A flat, exposed β-sheet edge gives a binder two quite different things to satisfy. The strand backbone offers hydrogen bonds that any residue could answer, while the side chains around it alternate between greasy patches, which want to be buried, and charged groups, most of them basic, which do not. The target here is the small ribosomal subunit protein bS6 from the Terrabacteria group, and the binder is a nanobody, a single antibody domain that reaches its target mainly through three loops, CDR1, CDR2 and CDR3. Both structures and outcomes are computed: the direction of every change in binding is a prediction, and no experiment has checked it.

Target sequence: MRQYELMCILNPDLEESRIDEIVNRFQEIVRNNGGEVQGVDKWGKKRLAYPIKRFHDGYYVVMNFTGNNELLKELDRIAKITEENLRHIIVRRD
Starting binder sequence: EVQLVESGGGLVQPGGSLRLSCAASGFTVGGYNMAWFRQAPGKEREGVSGIFGGGIYTYYADSVKGRFTISSDNAKNTVYLQMNSLRPEDTAVYYCARFERDGIVDFSGNADAYWGKGTLVTVSS

A model of the two together, with the target as the first chain:
Amino acid sequence: MRQYELMCILNPDLEESRIDEIVNRFQEIVRNNGGEVQGVDKWGKKRLAYPIKRFHDGYYVVMNFTGNNELLKELDRIAKITEENLRHIIVRRD
Amino acid sequence: EVQLVESGGGLVQPGGSLRLSCAASGFTVGGYNMAWFRQAPGKEREGVSGIFGGGIYTYYADSVKGRFTISSDNAKNTVYLQMNSLRPEDTAVYYCARFERDGIVDFSGNADAYWGKGTLVTVSS
Repeated sequence: MRQYELMCILNPDLEESRIDEIVNRFQEIVRNNGGEVQGVDKWGKKRLAYPIKRFHDGYYVVMNFTGNNELLKELDRIAKITEENLRHIIVRRD
Repeated sequence: EVQLVESGGGLVQPGGSLRLSCAASGFTVGGYNMAWFRQAPGKEREGVSGIFGGGIYTYYADSVKGRFTISSDNAKNTVYLQMNSLRPEDTAVYYCARFERDGIVDFSGNADAYWGKGTLVTVSS
């Protein structure tokens, strides 16, 4: 198991409850694939350096977790098909 | 055509400073995930620093944290690596890399990225 950090940029116009649903889904993917969520930090709405899908702001969330390569592939896959997720990156921290 | 051209390498004494530049063409650096890697002689290439999420999210390897600073200048379409308090173990060829807009970045080896040709940094008395 290795330590990872997901940073994602969500649609800035979402209600807080929808943001929570999306973030909870990502957490469940981690837990259901043998990982552990170590923390979630909502950085909130920030101005983008360039527009994404005509949005000039994005809602930033950072999640720290442990996992393996198979978990990473699944989390990356789900993030890519989540409509409200504008961008994401998963970085190995250790 | 995507091109990354590194510059700013050279010979410097321990404790000195250098600033590396990565001039990009064929895309806008602010729209992608950019990083610096390095490869010392006889070693595997390793990640040094990254700048992601439109410049808001940065990453540093533990070995360089506090000494190196990554930044970008969208007007010049250039990514920088400011290297301070240089040590002999920082001697390497430094590569600029562009990753996909989304995905996994593994700083512990060869990553699937667009690579520059590199610039040599030698830290020696």

Residues are numbered sequentially along each chain, not by an antibody scheme. In the starting model, CDR3 of the binder lay along the target strand holding H88, I89 and I90. Binder G103 and V105 paired with it backbone to backbone, D102 hydrogen-bonded to the backbone of H88, and I104 packed on L72, D76 and I90. From CDR2, F52 covered I89 and V91, while Y57 packed on E5, M7 and W43 and hydrogen-bonded to E5. Binder R101 sat against target R87, one positive charge facing another. CDR1 contributed little beyond N33, which packed on I89. Each step below changed one or two residues of the running best.

### Step 1: Y57D and S108G

Y57 sits in CDR2 and S108 near the end of CDR3. With both substitutions, the design ranked worse than the start, so neither was kept. Y57 had hydrogen-bonded to E5 and packed on E5, M7 and W43. D57 still packed on M7 and W43, but placed a negative charge close to the negative E5. At 108, where serine had no steady contact, glycine only grazed R92. The likely reason is that an attractive contact with E5 became a repulsive one, though the pairing leaves S108G's share unknown.

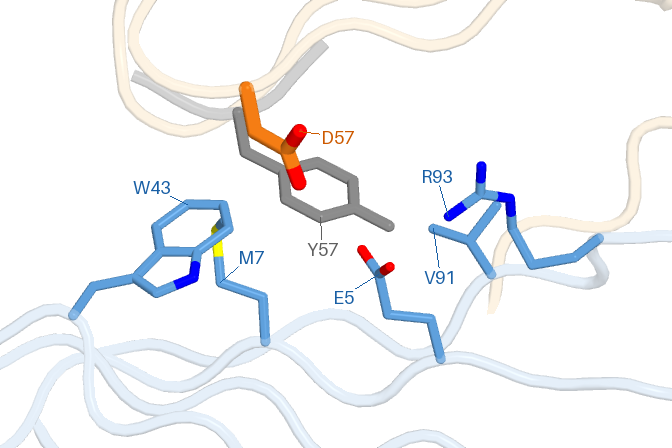
Close-up of Y57D, with the old side chain in gray, the new one in orange and target residues E5, M7, W43, V91 and R93 in blue. These views use one predicted model apiece and draw its polar contacts as dashes; the description keeps to bonds found in a majority of the models.

### Step 2: R101Y

This CDR3 substitution faced target R87. Its predicted affinity fell, and R101 stayed. The arginine had packed on R87 despite the like charges; Y101 packed there too, without the charge clash. Relieving repulsion might have been expected to help, so the contacts at this position do not explain the result. The one other recorded difference was that I56, in CDR2, no longer packed on W43.

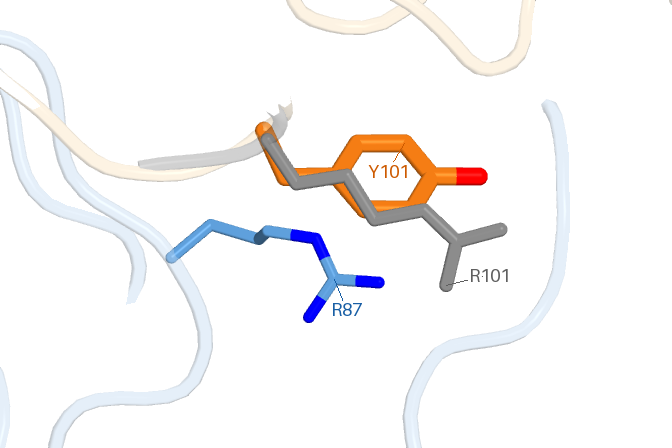
Close-up of R101Y, with target residue R87.

### Step 3: G30P

G30 lies in CDR1, where it made only slight contact with Y50 of the target. Proline there left computed binding about level, and the running best was unchanged. P30 did pack on Y50, adding a nonpolar surface against an aromatic ring. That contact alone evidently brought no predicted gain.

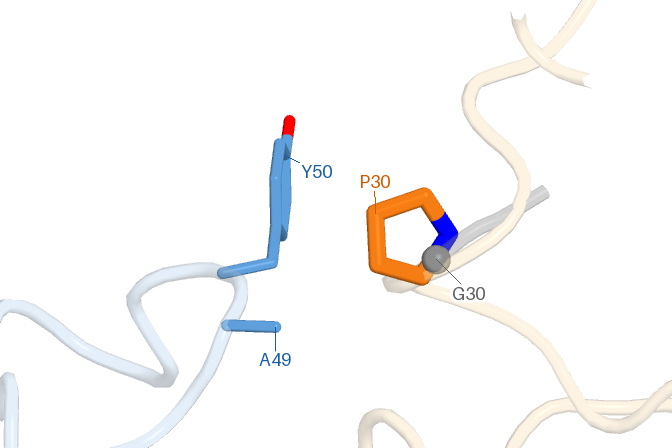
Close-up of G30P, with target residues A49 and Y50.

### Step 4: G53K

G53, in CDR2, was replaced by lysine, and the result was roughly a tie, so glycine remained. The model reached that tie by a different route, because the whole pose shifted. The backbone hydrogen bond from position 53 moved from Y60 to Y50, and I56 took up a backbone hydrogen bond to Y60 while also packing on Y50. In exchange, N33 lost I89, and I56 lost W43 and K46. Gains and losses plausibly offset each other.

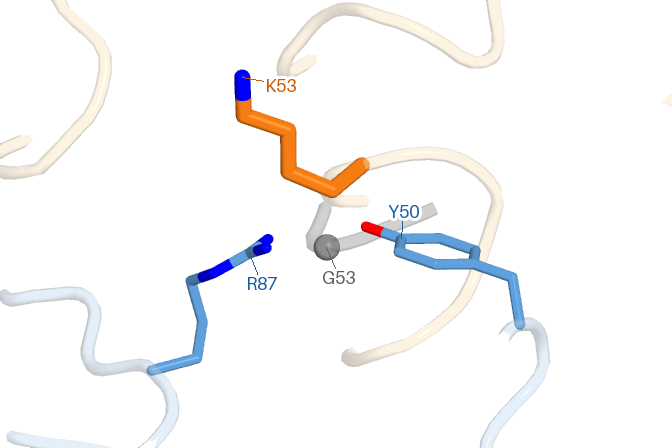
Close-up of G53K, with the old binder laid onto the new pose, and target residues Y50 and R87.

### Step 5: Y57N and I104F

Here CDR2 and CDR3 changed together. The pair was expected to be a much weaker binder than the running best, and was dropped. N57 kept M7 and W43 but lost both the packing and the hydrogen bond to E5. I104 had packed on L72, D76 and I90; the bulkier F104 kept L72 and I90, left D76, and reached Y4 and R92. New hydrogen bonds from G31 to R87 and from D102 to H88 did not rescue the design. A ring may be too large for the space isoleucine had filled, but the two substitutions cannot be separated.

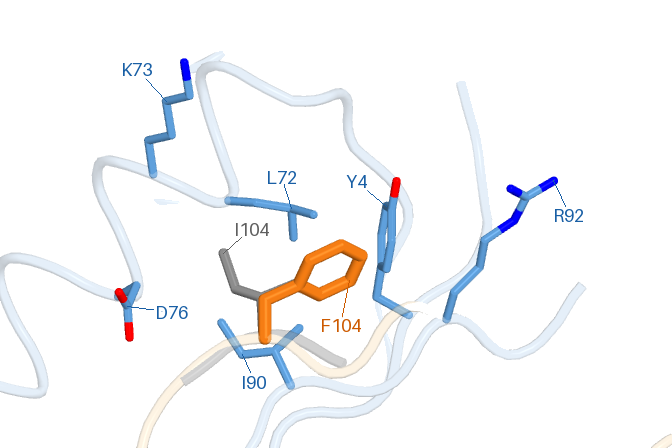
Close-up of I104F, with target residues Y4, L72, K73, D76, I90 and R92.

### Step 6: V105I

V105 is the CDR3 residue that packed on I89 while its backbone paired with I90. Isoleucine in its place outperformed the running best in silico and became part of it. I105 kept both interactions, and Y57 now packed on I89 as well, though N33 no longer did so firmly. The simplest inference is that a slightly larger nonpolar side chain suits this greasy strand.

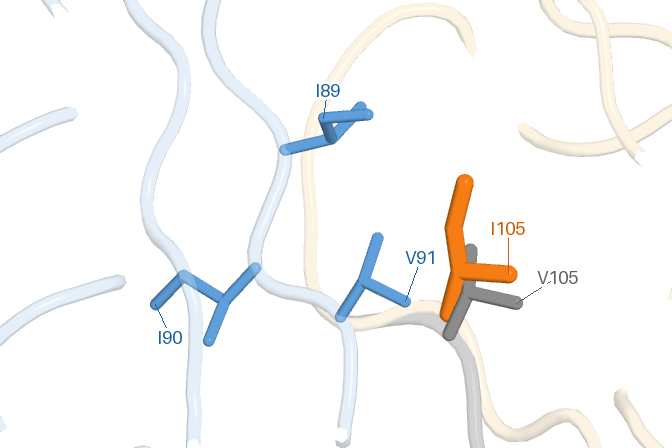
Close-up of V105I, with target residues I89, I90 and V91.

### Step 7: G31M and N33D

Both substitutions fell in CDR1. Together they ranked far worse, and neither was carried forward. On paper the contacts looked attractive: M31 packed on Y50 and made a backbone hydrogen bond to R87, and D33 formed a salt bridge with R87. However, R101 lost its packing on R87. The listed contacts do not account for so large a drop, which is a warning that a new salt bridge need not bring a predicted gain.

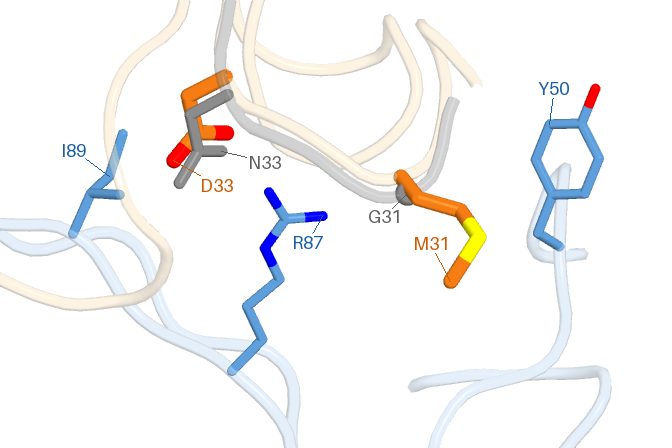
Close-up of G31M and N33D, with target residues Y50, R87 and I89.

### Step 8: F52L and G53L

These neighbors in CDR2 were both changed to leucine. Computed binding went up, and both leucines joined V105I in the running best. F52 had packed on I89 and V91, whereas L52 kept only I89. G53 had offered just a backbone hydrogen bond to Y60; L53 gave that up and packed on M7 and I89. Some CDR2 contacts were lost, including Y57's packing on E5 and W43, while N74 in the framework gained Y50. A new nonpolar side chain over M7 and I89 probably helped, although this step alone cannot divide the credit.

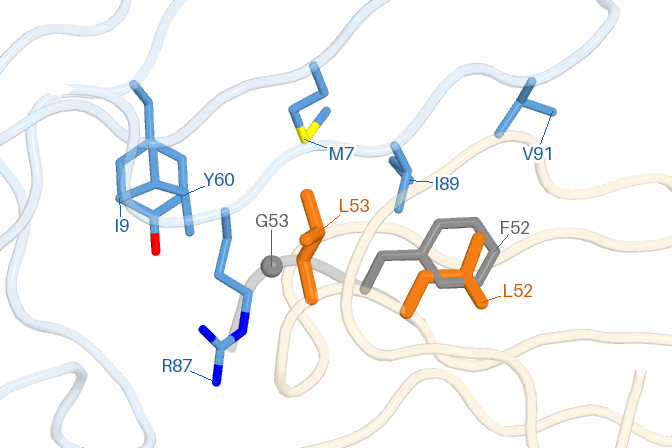
Close-up of F52L and G53L, with target residues M7, I9, Y60, R87, I89 and V91.

### Step 9: I56R and I105F

One substitution was in CDR2, the other at the CDR3 position changed in step 6. The pair performed about as well as the running best in silico, so I56 and I105 were retained. I56 had packed on Y60; R56 did too, and also packed on K46, bringing like charges together. F105 kept its backbone pairing with I90 and its packing on I89, but lost V91. Extra packing by the long arginine may have balanced the repulsion, though the paired change leaves this open.

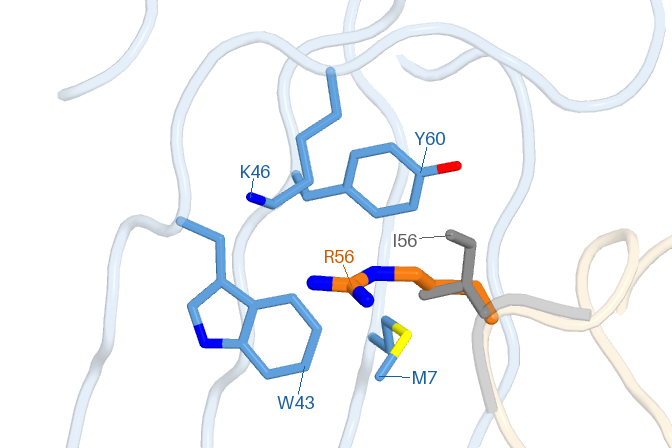
Close-up of I56R, with target residues M7, W43, K46 and Y60.

### Step 10: R101Y and G103F

Two CDR3 positions changed. The double substitution ranked far below the running best and was discarded. Y101 had no steady contact with the target this time. G103 had paired backbone to backbone with both H88 and I90; F103 kept only the I90 pairing, although its ring packed on L72, D76 and I90. A salt bridge between D106 and R92 also appeared. Bulk at 103 probably disturbed the strand pairing, but R101Y had already ranked worse alone and may share the blame.

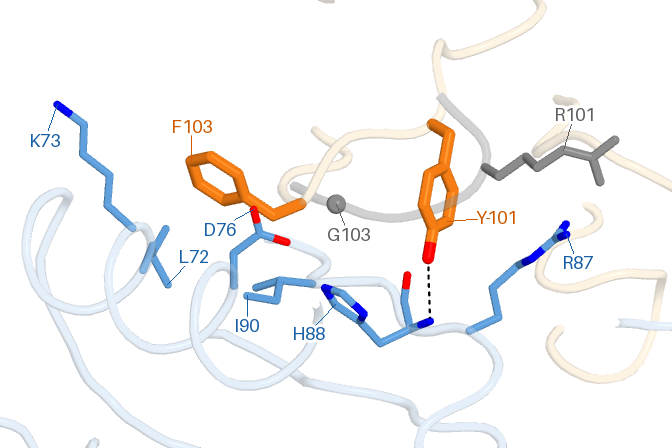
Close-up of R101Y and G103F, with target residues L72, K73, D76, R87, H88 and I90.

### Step 11: D102V

This single substitution removed the acidic side chain of D102 in CDR3. Its predicted affinity fell sharply, and D102 was kept. The aspartate had packed on R87 and H88 and hydrogen-bonded to the backbone of H88; V102 had no steady contact at all. Contacts from T28 and N74 to Y50 vanished too. Valine cannot make a side-chain hydrogen bond, which is the likeliest root of the loss.

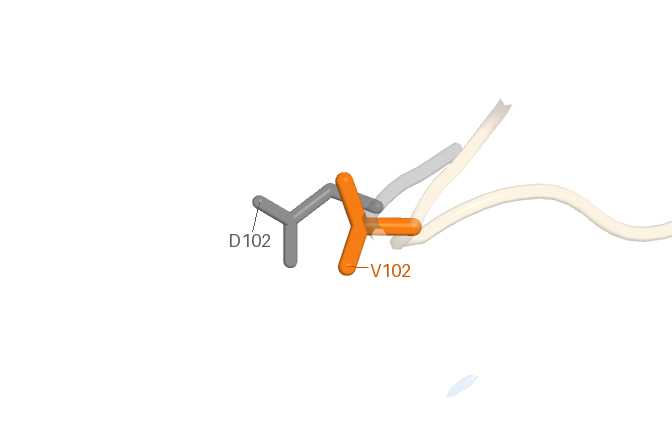
Close-up of D102V, with the old binder laid onto the new pose; no target residue is close enough to be drawn.

### Step 12: R101N and I104T

Again two CDR3 residues changed, and again the design was expected to bind much more weakly, so the running best stood. N101 still packed on R87, now without the like charge. T104 held on to I90 but lost L72 and D76. L52 and Y57 also lost their packing on I89, while D106 gained a salt bridge with R92. The smaller, more polar threonine plausibly filled this nonpolar contact poorly, though R101N may have contributed.

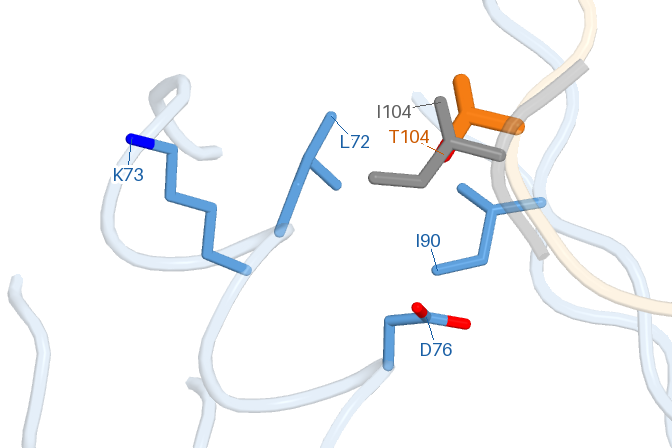
Close-up of I104T, with target residues L72, K73, D76 and I90.

### Step 13: G30I and G31R

Both CDR1 glycines, which had only grazed the target, received large side chains. The pair ranked better, and both substitutions were carried forward. I30 packed on A49 and Y50, and R31 packed on Y50. T28 and N74 lost their contacts with Y50. More side chain against the target loop is a reasonable explanation, but the two contributions were not separated.

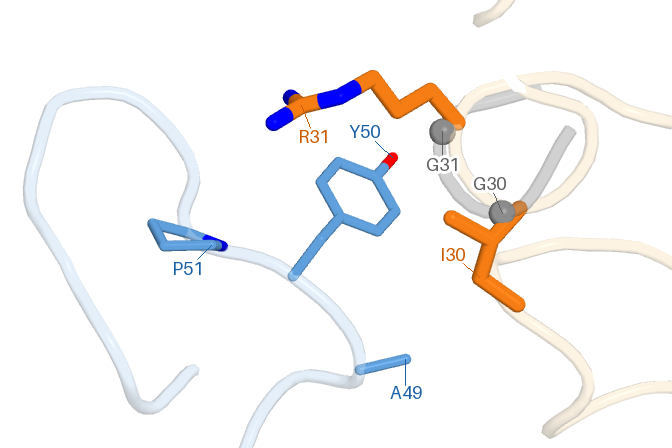
Close-up of G30I and G31R, with target residues A49, Y50 and P51.

### Step 14: R31I and G103W

This step joined a CDR1 substitution to one in CDR3. It underperformed the running best by a wide margin in silico, and neither change was kept. I31 still packed on Y50 and added a backbone hydrogen bond to R87. W103 packed on L72 and D76 but, like F103 earlier, lost the backbone pairing with H88 while keeping that with I90. D102 also lost its packing on R87 and its hydrogen bond to the H88 backbone. A large side chain at 103 again seems the likelier culprit, without proof.

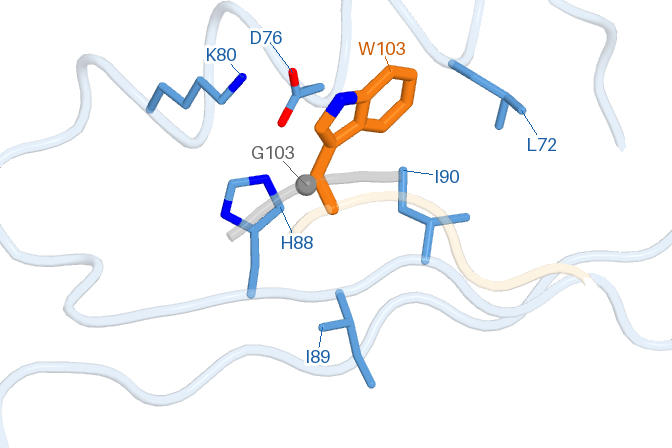
Close-up of G103W, with target residues L72, D76, K80, H88, I89 and I90.

### Step 15: I30W and Y57D

Aspartate returned at 57, this time alongside tryptophan at 30. The design ranked worse, leaving I30 and Y57 in place. W30 kept Y50 but lost A49. Y57 had by now hydrogen-bonded to E5 and R93 and packed on M7, I89 and V91. D57 formed a salt bridge with R93, yet sat close to the like-charged E5 and packed only on M7. Lost nonpolar packing and repulsion from E5 plausibly outweighed the salt bridge, with I30W's part unresolved.

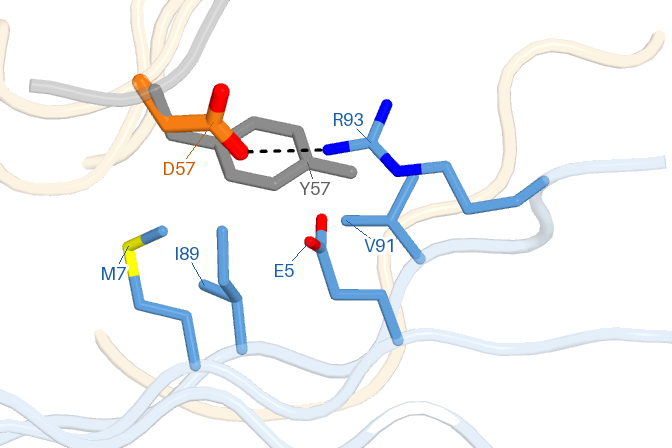
Close-up of Y57D, with target residues E5, M7, I89, V91 and R93.

### Step 16: R31T and R101E

Two arginines were replaced, one in CDR1 and one in CDR3. Predicted affinity barely moved, and the arginines stayed. T31 packed on Y50 as R31 had. E101 packed on R87 with an opposite charge instead of a like one, but no salt bridge was modelled. That may be why reversing the charge brought no visible benefit.

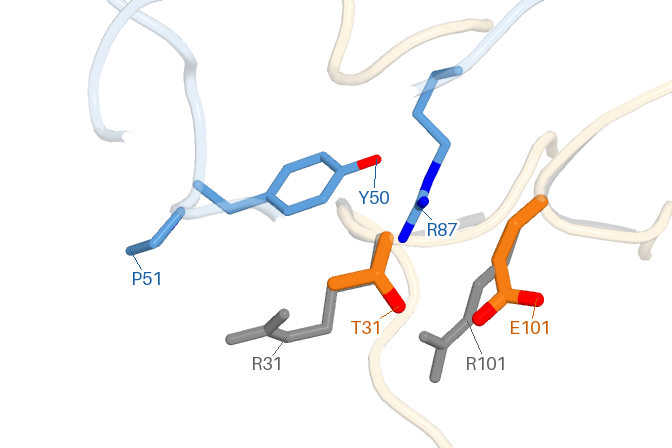
Close-up of R31T and R101E, with target residues Y50, P51 and R87.

### Step 17: L53A

Here one of the CDR2 leucines was cut back to alanine. Computed binding went down, so L53 was kept. The leucine had packed on M7 and I89, which A53 merely grazed; I56 gained M7 in partial compensation. Because this was a single substitution, it supports the inference that nonpolar bulk at 53 matters.

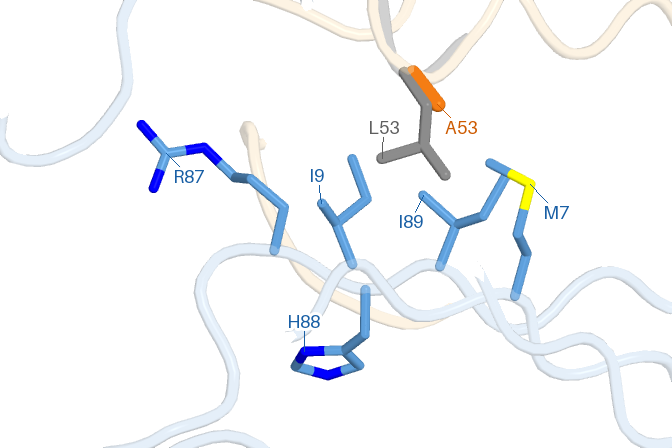
Close-up of L53A, with target residues M7, I9, R87, H88 and I89.

### Step 18: L53I

The same position then took isoleucine, a side chain of equal size but different shape. It ranked level with L53, which was retained. I53 packed on M7, I9, R87, H88 and I89, and N33 and R101 gained hydrogen bonds to R87. These added contacts brought no predicted advantage, and the contacts do not show why.

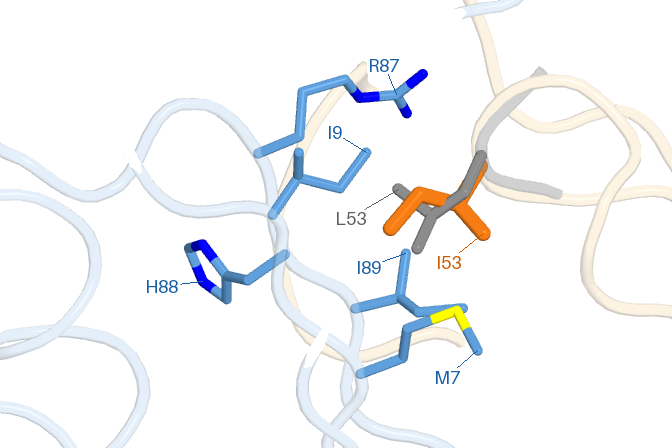
Close-up of L53I, with target residues M7, I9, R87, H88 and I89.

### Step 19: D102T and I104P

The last step changed two CDR3 residues. The outcome was close to even, so D102 and I104 remained. T102 preserved the packing on R87 and H88 and the hydrogen bond to the H88 backbone, and added one to H88 itself. P104 kept L72 and D76 but lost I90. Threonine, unlike valine, can hydrogen-bond through its side chain, which may be why 102 tolerated it.

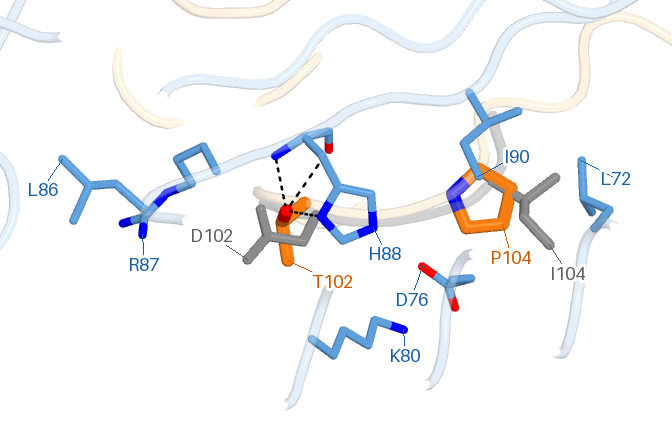
Close-up of D102T and I104P, with target residues L72, D76, K80, L86, R87, H88 and I90.

### The final design

The overall best was the design that emerged from step 13, carrying G30I, G31R, F52L, G53L and V105I. It ranked far better than the start in silico.

Final binder sequence: EVQLVESGGGLVQPGGSLRLSCAASGFTVIRYNMAWFRQAPGKEREGVSGILLGGIYTYYADSVKGRFTISSDNAKNTVYLQMNSLRPEDTAVYYCARFERDGIIDFSGNADAYWGKGTLVTVSS

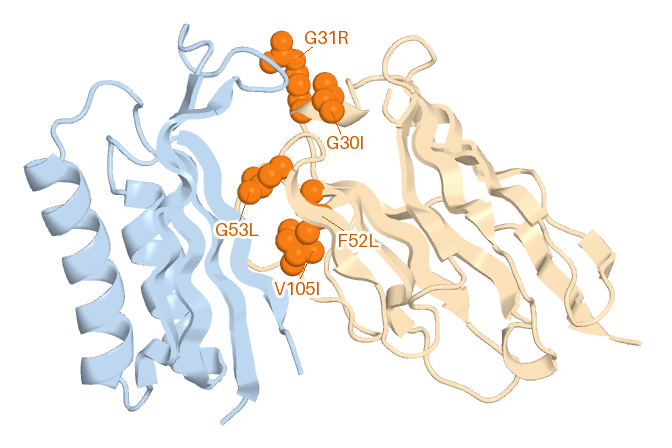
The whole final complex, with the target in pale blue, the binder in pale orange and the side chains that differ from the start as orange spheres.

### What this target wants from a binder

The predictions favor a CDR3 that pairs with the H88–I90 strand and stays slim where it does so. Glycine suited 103: phenylalanine and tryptophan there each cost the pairing with H88 and ranked far worse, though always beside another substitution. Position 102 needs a side chain that can hydrogen-bond to the H88 backbone; aspartate did this, threonine appeared to, and valine did not. Position 105 favors a nonpolar side chain, with isoleucine ahead of valine. At 104, isoleucine was never beaten; phenylalanine and threonine appeared in much weaker designs and proline in an even one, all in pairs.

In CDR2, position 53 favors a mid-sized nonpolar side chain over M7 and I89, with leucine and isoleucine level and alanine worse. Position 57 favors tyrosine, which can both pack on nonpolar neighbors and hydrogen-bond to E5; aspartate, close to that acid, ranked worse in both pairs that carried it. In CDR1, isoleucine at 30 with arginine at 31 was favored against A49 and Y50, but which matters more is unknown.

Charge near R87 is a poor guide. Replacing R101 with tyrosine ranked worse, glutamate in a pair changed little, and a designed-looking salt bridge from D33 came with a large predicted loss. The predictions therefore favor protecting the strand pairing and the nonpolar contacts first, and treating a new charged contact as something to test, not assume.